Single and paired substitutions in an antibody Fv against a bdelloid C1A peptidase

The target is a papain-family (peptidase C1A) domain protein from Bdelloidea: MVLSVVSTEVIESLHAIKTKKLVQGSSARVYDCCQTIDDPFDCLKNLTGICRQSDYPDILRQCNPNQCTIYAKFDTINRLTSKSEMTMLSWIQDSTLWAGIDASAESFMLYDKGVYDVSNCEQTIWDHVIQIVGYGVEEGRPFWICKNSWGETWGEQGYIRIVRGKNMCGIATHVIQLDSKQTSGAIRSHNIISIYFLVLLVTMAAKMGDQFN

The starting binder is an antibody Fv: VH: EVQLQESGPSLVKPSQTLSLTCSVTGDSDINTPWSWIRKFPGNKLEYMGYIGGPDYTNYHPSLKSRISITRDTSKNQYYLQLNSVTTEDTATYYCARNLVYYWGQGTSVTVSS VL: DIVLTQSPATLSVTPGDSVSLSCRASQSDEHSLHWYQQKSHESPRLLIKYFSILVSGIPSRFSGSGSGTDFTLSINSVETEDFGMYFCQQPDDETITFGGGTKLEIK

Backbone model:
Amino acid sequence: MVLSVVSTEVIESLHAIKTKKLVQGSSARVYDCCQTIDDPFDCLKNLTGICRQSDYPDILRQCNPNQCTIYAKFDTINRLTSKSEMTMLSWIQDSTLWAGIDASAESFMLYDKGVYDVSNCEQTIWDHVIQIVGYGVEEGRPFWICKNSWGETWGEQGYIRIVRGKNMCGIATHVIQLDSKQTSGAIRSHNIISIYFLVLLVTMAAKMGDQFN
Amino acid sequence: EVQLQESGPSLVKPSQTLSLTCSVTGDSDINTPWSWIRKFPGNKLEYMGYIGGPDYTNYHPSLKSRISITRDTSKNQYYLQLNSVTTEDTATYYCARNLVYYWGQGTSVTVSS
Amino acid sequence: DIVLTQSPATLSVTPGDSVSLSCRASQSDEHSLHWYQQKSHESPRLLIKYFSILVSGIPSRFSGSGSGTDFTLSINSVETEDFGMYFCQQPDDETITFGGGTKLEIK
């Protein structure tokens, strides 16, 4: 289920960047129709995108792909092969990222706040998926801002800051960016994507420690 | 609209330190990667490094021993220092935002005696 | 190291011609290649992201394509303001790499 949720969220955010409207997609449809051991994006490209959650609200345990109308789509699937967090930094300028990580450490399950930097997680396997939504630096420590799918009471209002530059828990090992072709000649400005995501996420992340108290 | 303008000396002597300033106007995000890039005679471009926040820097491996990138958030300014320059450091220097997406006007620097 | 090789080094054309500029990457697997234009006495500006996505405000006569390690910037019916330098660019492990550039000049 985490694969379906995060995969839906990456497409939702791509649509929101383009249209300035966040519409909840159906992770239930992704679950029913795109069961895979890795990522569902080739399957979703064949299905031409995702539907609204309101039009496909519940897991049916059978694929009814035409129950709803596609509202958000993507054109390209870029899979990171270099483990380069510099490449991820370039990619995040335009879109959120799908990332597999090793979340098996107890410290991940019990994560409350701060920049997550541990020594006992794997860099070659993954058992969990997160959405990388931003980045930042705190006291010389660069980090990724990641949305987890364990509810708003976990971590920093449902988010975790993971140290950047060390392939922490394999965060750079299984990374996917989606992008959407406009017509030739019409592509959204980088300024628009930065303003949208940085205002929403950096303000929340920067104030979590202060505002929560 | 964010605007970037480089400034500094146009002539520097060999073995000295090149110091440049990038002045930013408009909205800026402290966490956005702010880069320095240079263009050599002959039109070759070289990424030099970035600063992403007040304390974090990334430098091109060939420059690590003599480059420093810093910032002053109160002035909305970014600084490049390149130590021990030679004539091979003669170039036009640019600052850029979002790594190398949006470039400033550039400033020409000649290293000669 | 990743090397971006641009060809030709110089391309002389008459306004109205259609042209293609080549960028070859030494390693294939990422769609992170961007194209920049630098006109005389101007700073570089981003034209195309991810080998084929045209940046907002760039004329539709520009397009990009590519597969594997071979990428092409195309200009359909070159205009006089199009003359200048063109660079491809992509990230590398710990750095960023630019191609050597193609000069587009009037014949």
């Amino acid at each position: 289920m985490v694969l379906s949720v995060v995969s839906t969220e990456v497409i939702e955010s791509l649509h929101a960047i383009k249209t300035k409207k966040l519409v909840q997609g159906s992770s239930a449809r992704v679950y029913d129709c795109c069961q895979t051991i890795d990522d569902p994006f080739d399957c979703l490209k064949n299905l031409t995108g995702i539907c609204r959650q309101s039009d496909y609200p519940d897991i049916l345990r059978q694929c009814n792909p035409n129950q709803c109308t596609i509202y958000a789509k993507f054109d390209t699937i870029n899979r990171l092969t270099s483990k380069s967090e510099m490449t991820m930094l370039s990619w995040i300028q335009d879109s959120t990222l799908w990332a597999g990580i090793d979340a098996s450490a107890e410290s991940f399950m019990l994560y409350d706040k701060g920049v997550y930097d541990v020594s006992n997680c794997e860099q070659t396997i993954w058992d969990h998926v997160i959405q990388i939504v931003g980045y930042g630096v705190e006291e010389g420590r660069p980090f990724w801002i990641c949305k987890n799918s364990w509810g708003e009471t976990w971590g920093e209002q449902g988010y975790i800051r993971i140290v950047r530059g060390k392939n922490m828990c394999g965060i750079a090992t299984h990374v996917i960016q989606l992008d959407s072709k406009q017509t030739s000649g019409a592509i959204r400005s980088h300024n628009i994507i930065s303003i949208y995501f940085l205002v929403l996420l950096v303000t929340m992340a920067a104030k979590m420690g202060d505002q929560f108290n | 609209e964010v605007q970037l303008q480089e400034s500094g000396p146009s002539l520097v002597k060999p073995s000295q330190t090149l110091s440049l300033t990038c002045s930013v106007t408009g909205d800026s995000d402290i966490n956005t990667p702010w880069s320095w890039i240079r263009k050599f005679p002959g039109n070759k471009l070289e990424y030099m490094g970035y600063i992403g926040g007040p304390d974090y820097t990334n430098y091109h491996p060939s420059l690590k021993s003599r480059i420093s990138i810093t910032r002053d958030t109160s002035k909305n300014q970014y600084y490049l220092q390149l130590n021990s320059v030679t004539t091979e450091d003669t170039a036009t220097y640019y600052c850029a935002r979002n790594l190398v997406y949006y470039w400033g006007q550039g400033t020409s620097v000649t290293v000669s005696s | 190291d990743i090397v971006l090789t641009q060809s030709p080094a110089t391309l002389s054309v008459t306004p109205g011609d259609s042209v293609s500029l080549s960028c070859r990457a030494s390693q294939s697997d990422e769609h992170s290649l961007h194209w920049y234009q630098q006109k005389s006495h101007e700073s570089p500006r981003l034209l195309i992201k991810y080998f084929s996505i045209l940046v907002s405000g760039i004329p539709s006569r520009f397009s990009g394509s590519g597969s594997g390690t071979d990428f092409t910037l195309s200009i359909n019916s070159v205009e006089t303001e199009d003359f200048g330098m063109y660079f491809c660019q992509q990230p590398d492990d710990e750095t960023i790499t630019f191609g050597g550039g193609t000069k587009l000049e009037i014949k």

The site centres on a target helix carrying M86, T87, L89, S90, W91, Q93 and D94. Strand residues Y135 and V137 lie on the heavy-chain side, and Q177 and D179 on the light-chain side. Binder residues carry the prefix H: (heavy) or L: (light), while unprefixed residues belong to the target. Numbering is sequential along each chain.

All structures and binding effects here are computed rather than measured. Each candidate is compared with the parent sequence, the best design up to that point.

Bearing the H:P33→I substitution in CDR-H1, the binder is predicted to bind less strongly. Proline rests against L89 and Y135, whereas isoleucine keeps only Y135. The pose shifts, and although L:H31 gains hydrogen bonds, those from H:Y50 to R164 and from H:N31 to the V137 backbone disappear. The compact ring probably helps seat the heavy chain, and it stays.

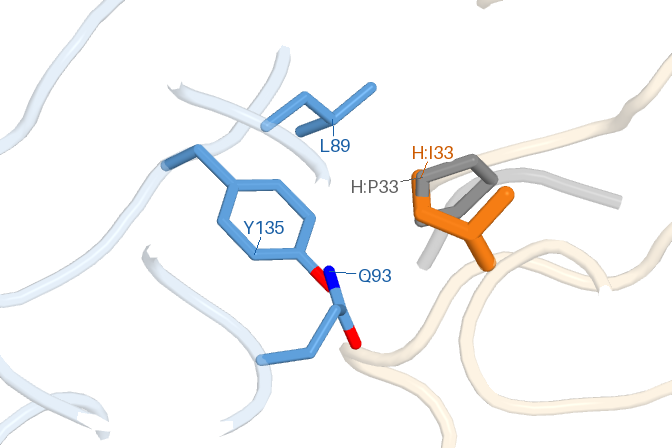
H:P33→I near L89, Q93 and Y135, with the old side chain gray, the new one orange and target residues blue. In every panel, a dashed line is a polar contact in that particular model; only those that persist from model to model count as bonds in the text.

For H:N58→M in CDR-H2, predicted affinity falls far below that of the parent sequence. Asparagine only grazes M86, and with methionine the model finds no reliable binding arrangement. So faint an original contact does not explain the loss.

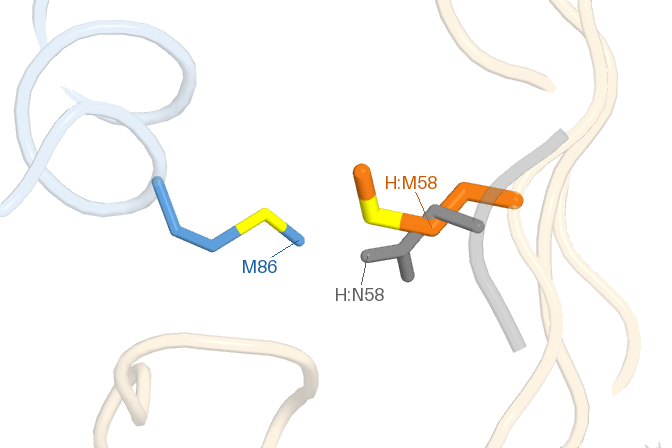
H:N58→M beside M86.

The L:Y50→F variant is expected to engage the target far less strongly. This CDR-L2 tyrosine lies against W91, D94, Q177 and D179 and hydrogen-bonds to D94 and Q177. Phenylalanine yields no dependable pose. Since it lacks only the hydroxyl, that group likely anchors the ring among its polar neighbours.

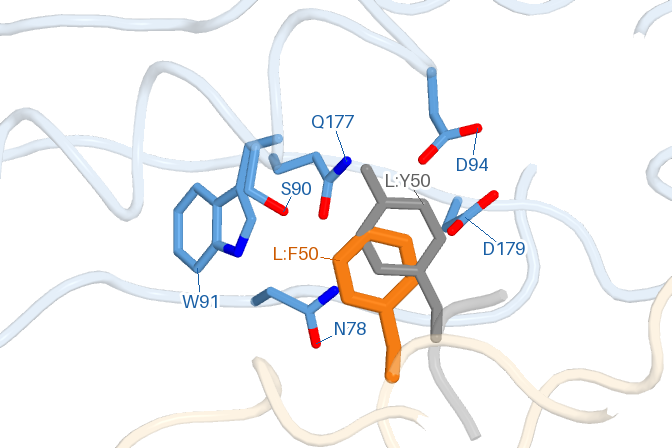
L:Y50→F among W91, D94, Q177 and D179.

With H:Y50→W/H:G53→K, both in CDR-H2, modelled binding is much weaker. In the parent sequence, H:Y50 contacts M86 and L89 and hydrogen-bonds to R164, while H:G53 just reaches V137. The candidate cannot be placed with confidence. Losing the hydroxyl or adding bulk at either position could be responsible.

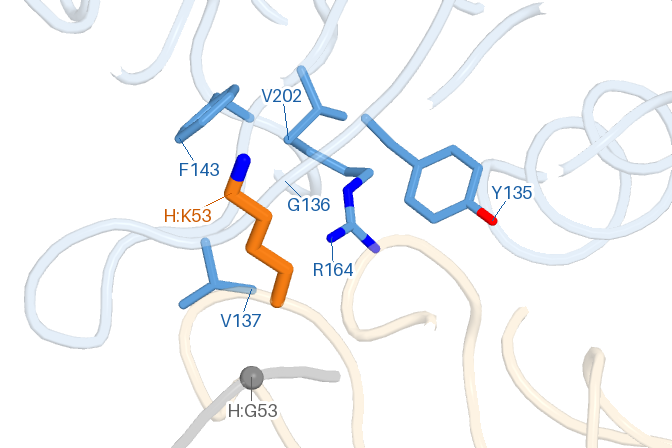
H:G53→K near Y135, V137 and R164, with the variant laid onto the earlier design's pose.

For L:P91→V in CDR-L3, predicted affinity improves. Proline touches M86 and T87. Valine keeps M86, and L:I96 now meets that methionine too, though H:N31 loses its hydrogen bond to V137. A small branched side chain may let the loop settle better around M86. This candidate becomes the parent sequence.

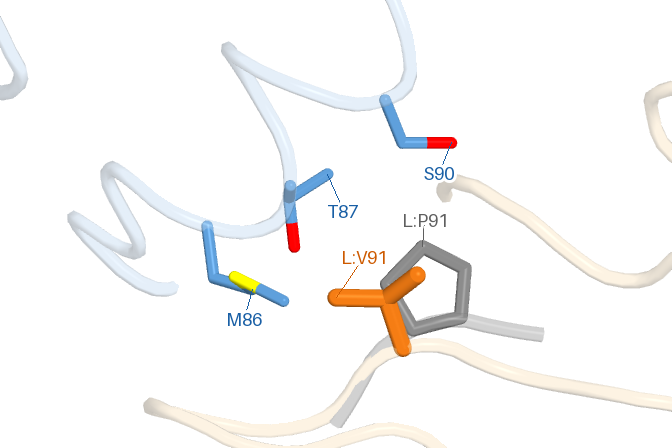
L:P91→V beside M86, T87 and S90.

The H:D29→F/H:Y56→W variant is predicted to engage the target far more weakly. H:D29 has no lasting target contact, while H:Y56 lies against V137 and P142. No convincing complex emerges. Tryptophan may be too large for that surface, but the phenylalanine could also disturb CDR-H1.

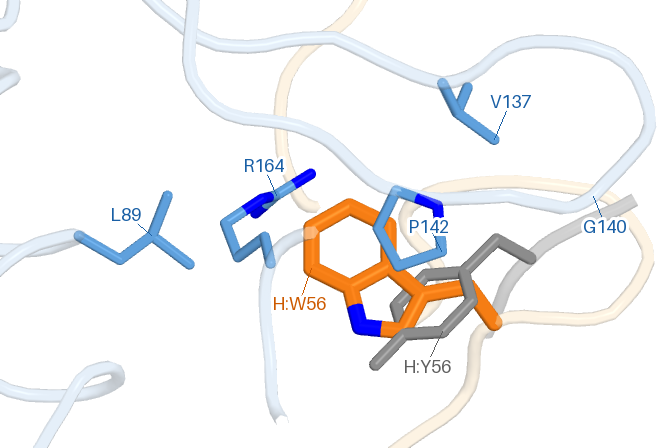
H:Y56→W near V137, G140 and P142.

Carrying H:Y101→H/L:I53→S, the binder is expected to bind much less strongly. H:Y101, in CDR-H3, lies against D94 and hydrogen-bonds to it, whereas the shorter histidine only skims S90 and D94. In CDR-L2, serine trades isoleucine's contact with K181 for a hydrogen bond to D179. That bond and another from H:D29 to S194 apparently fail to offset the losses.

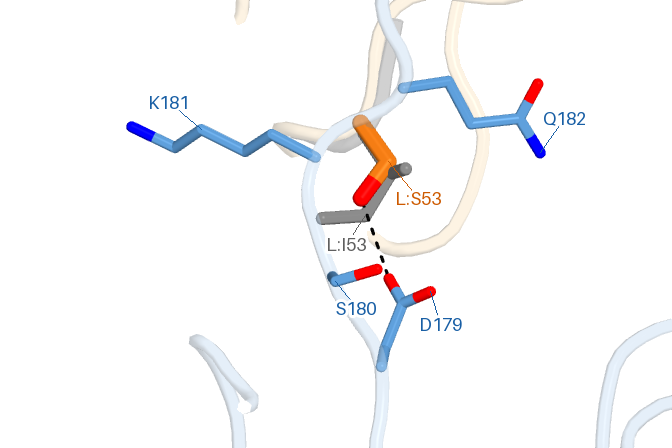
L:I53→S beside D179, S180 and K181.

For H:N58→Q/L:D93→G, computed affinity rises above that of the parent sequence. Glutamine, like asparagine, merely brushes M86. In CDR-L3, the aspartate is only loosely associated with S84 and M86, but glycine makes a backbone hydrogen bond to S84, and L:V91 regains T87. Glycine's flexibility may ease the loop's approach, although neither substitution is tested alone. Both are carried forward.

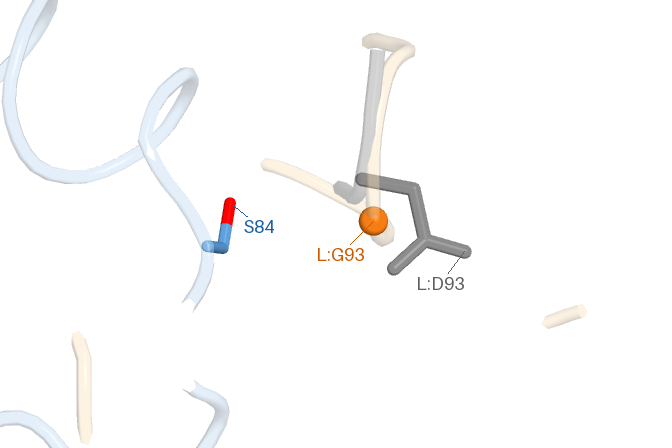
L:D93→G beside S84.

The H:T32→I/L:V91→P variant engages the target far less strongly in the prediction. H:T32 sits at the edge of Y135, and L:V91 contacts M86 and T87. The candidate has no trustworthy pose. Proline did permit a pose in the starting design, so the cause may be the isoleucine, or proline's fit in a loop that now holds glycine.

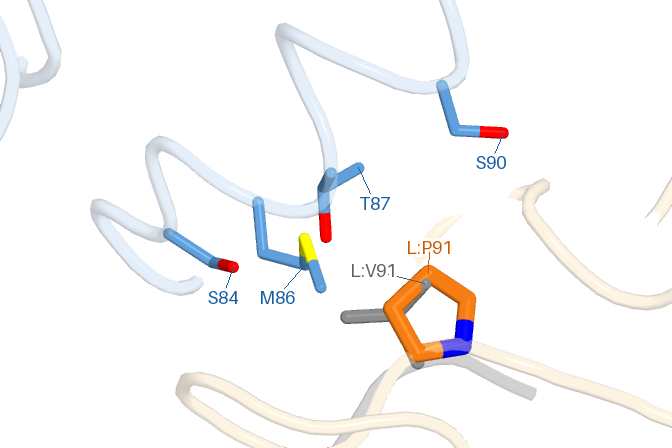
L:V91→P near S84, M86, T87 and S90.

With H:Y101→F/L:I53→E, predicted binding is again much weaker, and the Fv finds no settled position. Phenylalanine cannot donate tyrosine's hydrogen bond to D94. Glutamate replaces an isoleucine resting on S180 and K181 and brings negative charge near D179. Either change could account for the result.

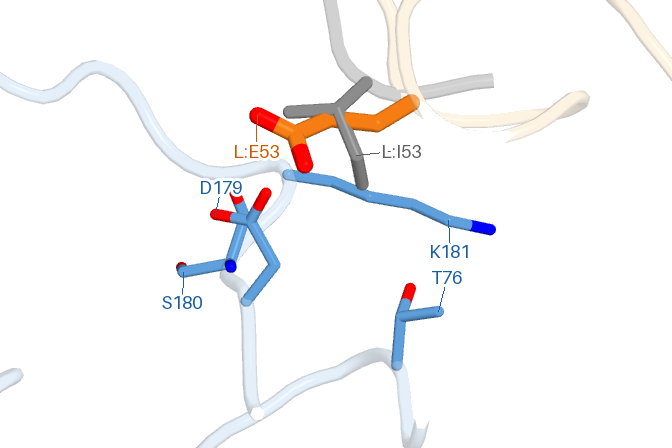
L:I53→E among T76, D179, S180 and K181.

For H:D27→S/H:Y101→V, modelled affinity drops steeply. Serine gives up a marginal contact with target H190, and valine no longer reaches D94. L:K49 gains a salt bridge to D179 but loses its packing against D94, and L:H31 leaves T87. Losing the H:101 hydrogen bond to D94 is a plausible common thread with the histidine and phenylalanine candidates, though each carries a second substitution.

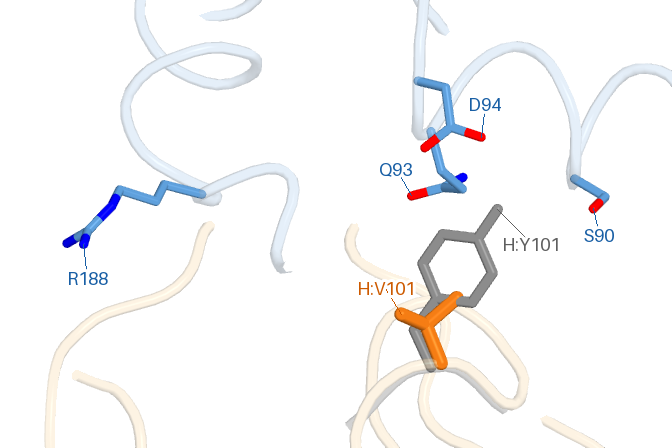
H:Y101→V near S90, Q93 and D94.

The L:H34→N variant, altered in CDR-L1, is expected to engage the target less strongly. Histidine lightly touches S90, and asparagine makes no stable contact. L:I53 gains T76 but loses S180, while L:Y50 loses packing against D94 and L:H31 against T87. The histidine may therefore help position its neighbours.

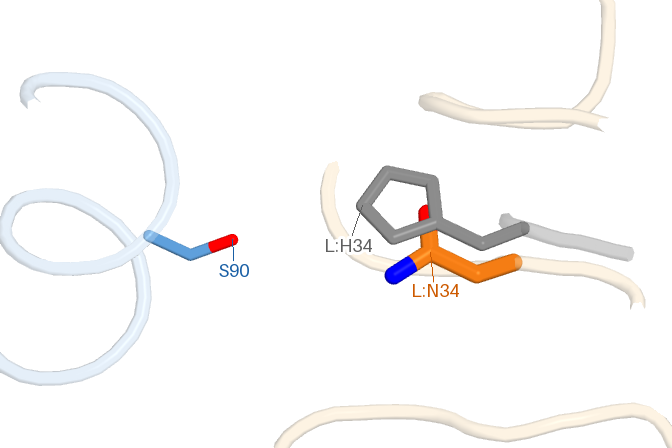
L:H34→N beside S90.

Bearing H:I30→T/H:Y50→E, the binder is predicted to bind far less strongly. Neither residue at H:30 holds a target contact. Glutamate at H:50 scarcely meets M86 and L89, and despite its opposite charge it does not keep the bond to R164. L:Y50 also slips off Q177 and D179. The loss probably reflects a charged group replacing a ring on a hydrophobic patch.

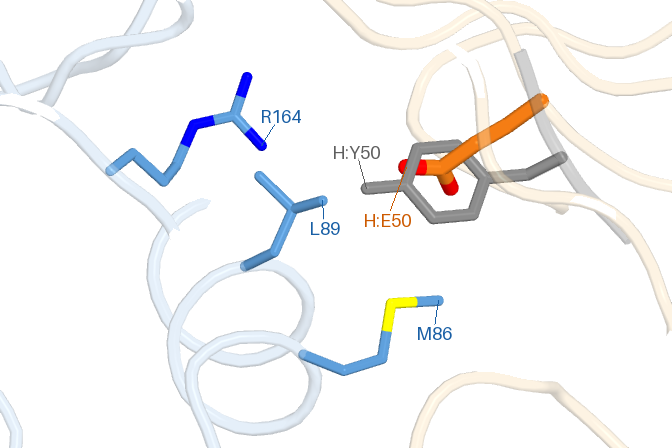
H:Y50→E near M86, L89 and R164.

For L:I53→T/L:V91→F, predicted affinity is greatly diminished. The parent sequence sets isoleucine against S180 and K181 and valine against M86 and T87, but this candidate gives no credible pose. Phenylalanine may crowd the helix, and threonine offers less nonpolar surface. Their effects cannot be separated.

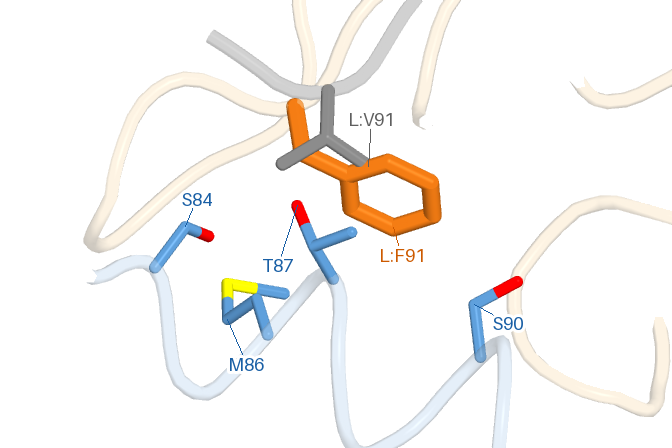
L:V91→F near M86, T87 and S90.

The L:E94→K variant is modelled as engaging the target less strongly. This CDR-L3 glutamate grazes E85 and M86, and lysine grazes only M86, forming no salt bridge with E85. L:H31 loses T87, while H:D55 and L:I53 pick up contacts with G140 and D179. These small exchanges do not clearly explain the decline.

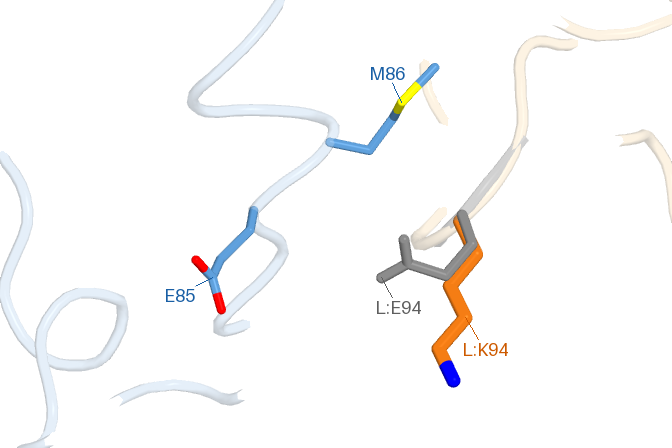
L:E94→K beside E85 and M86.

With H:G52→L/H:Y101→R, the binder is predicted to bind more strongly. In CDR-H2, glycine barely reaches V137, whereas leucine fits against both Y135 and V137. Arginine replaces tyrosine's hydrogen bond to D94 with a salt bridge and also hydrogen-bonds to the side chain and backbone of S90. L:K49 gains a salt bridge to D179 and L:I53 reaches T76, while a few contacts lapse, including the L:G93 bond to S84. Both substitutions suit their surroundings chemically, so either or both may drive the gain, and both are kept.

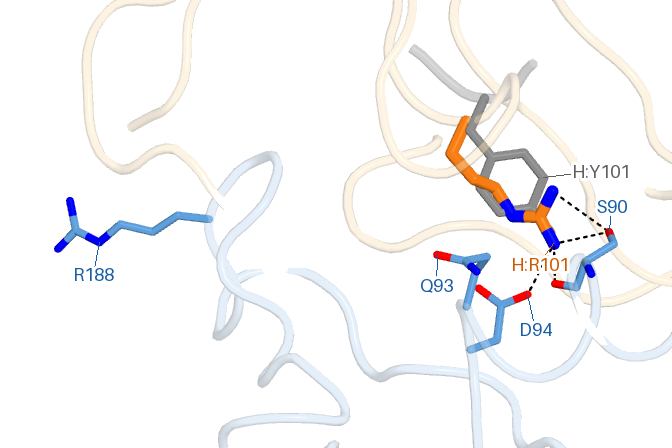
H:Y101→R near S90, Q93 and D94.

This candidate is the best overall, combining H:G52→L/H:N58→Q/H:Y101→R/L:P91→V/L:D93→G. Its interface is modelled with confidence, and its predicted binding is far stronger than that of the starting design.

The final sequence is: VH: EVQLQESGPSLVKPSQTLSLTCSVTGDSDINTPWSWIRKFPGNKLEYMGYILGPDYTQYHPSLKSRISITRDTSKNQYYLQLNSVTTEDTATYYCARNLVRYWGQGTSVTVSS VL: DIVLTQSPATLSVTPGDSVSLSCRASQSDEHSLHWYQQKSHESPRLLIKYFSILVSGIPSRFSGSGSGTDFTLSINSVETEDFGMYFCQQVDGETITFGGGTKLEIK

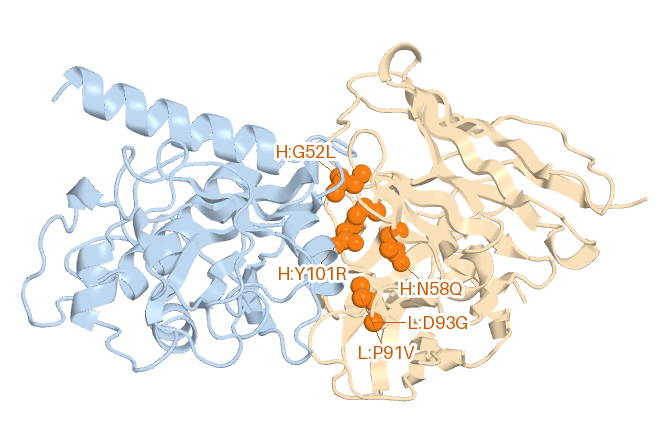
The whole final complex, with the target pale blue, the binder pale orange and side chains that differ from the start shown as orange spheres.

Against this target, the predictions favor a binder that covers the hydrophobic part of the helix and supplies polar partners to its acidic end. M86 and L89 are covered by H:P33, H:Y50, H:L99, L:V91 and L:I96, with the H:Y50 hydroxyl reaching R164. The adjoining surface of Y135, V137 and P142 takes leucine at H:52 and tyrosine at H:56. Around D94, the favored residues are donors with enough reach: arginine at H:101, lysine at L:49 and tyrosine at L:50, whose hydroxyl has the clearest single-substitution support. H:N98 bonds to Q93, and isoleucine at L:53 supplies nonpolar contact near K181.

The predictions disfavor removing the L:Y50 hydroxyl or replacing H:P33 with isoleucine. On the weaker evidence of paired substitutions, they also disfavor short or nonpolar residues at H:101, polar ones at L:53, glutamate at H:50, and larger rings at H:50, H:56 or L:91. Even lightly contacting positions call for care, since methionine at H:58, asparagine at L:34 and lysine at L:94 each lower predicted affinity.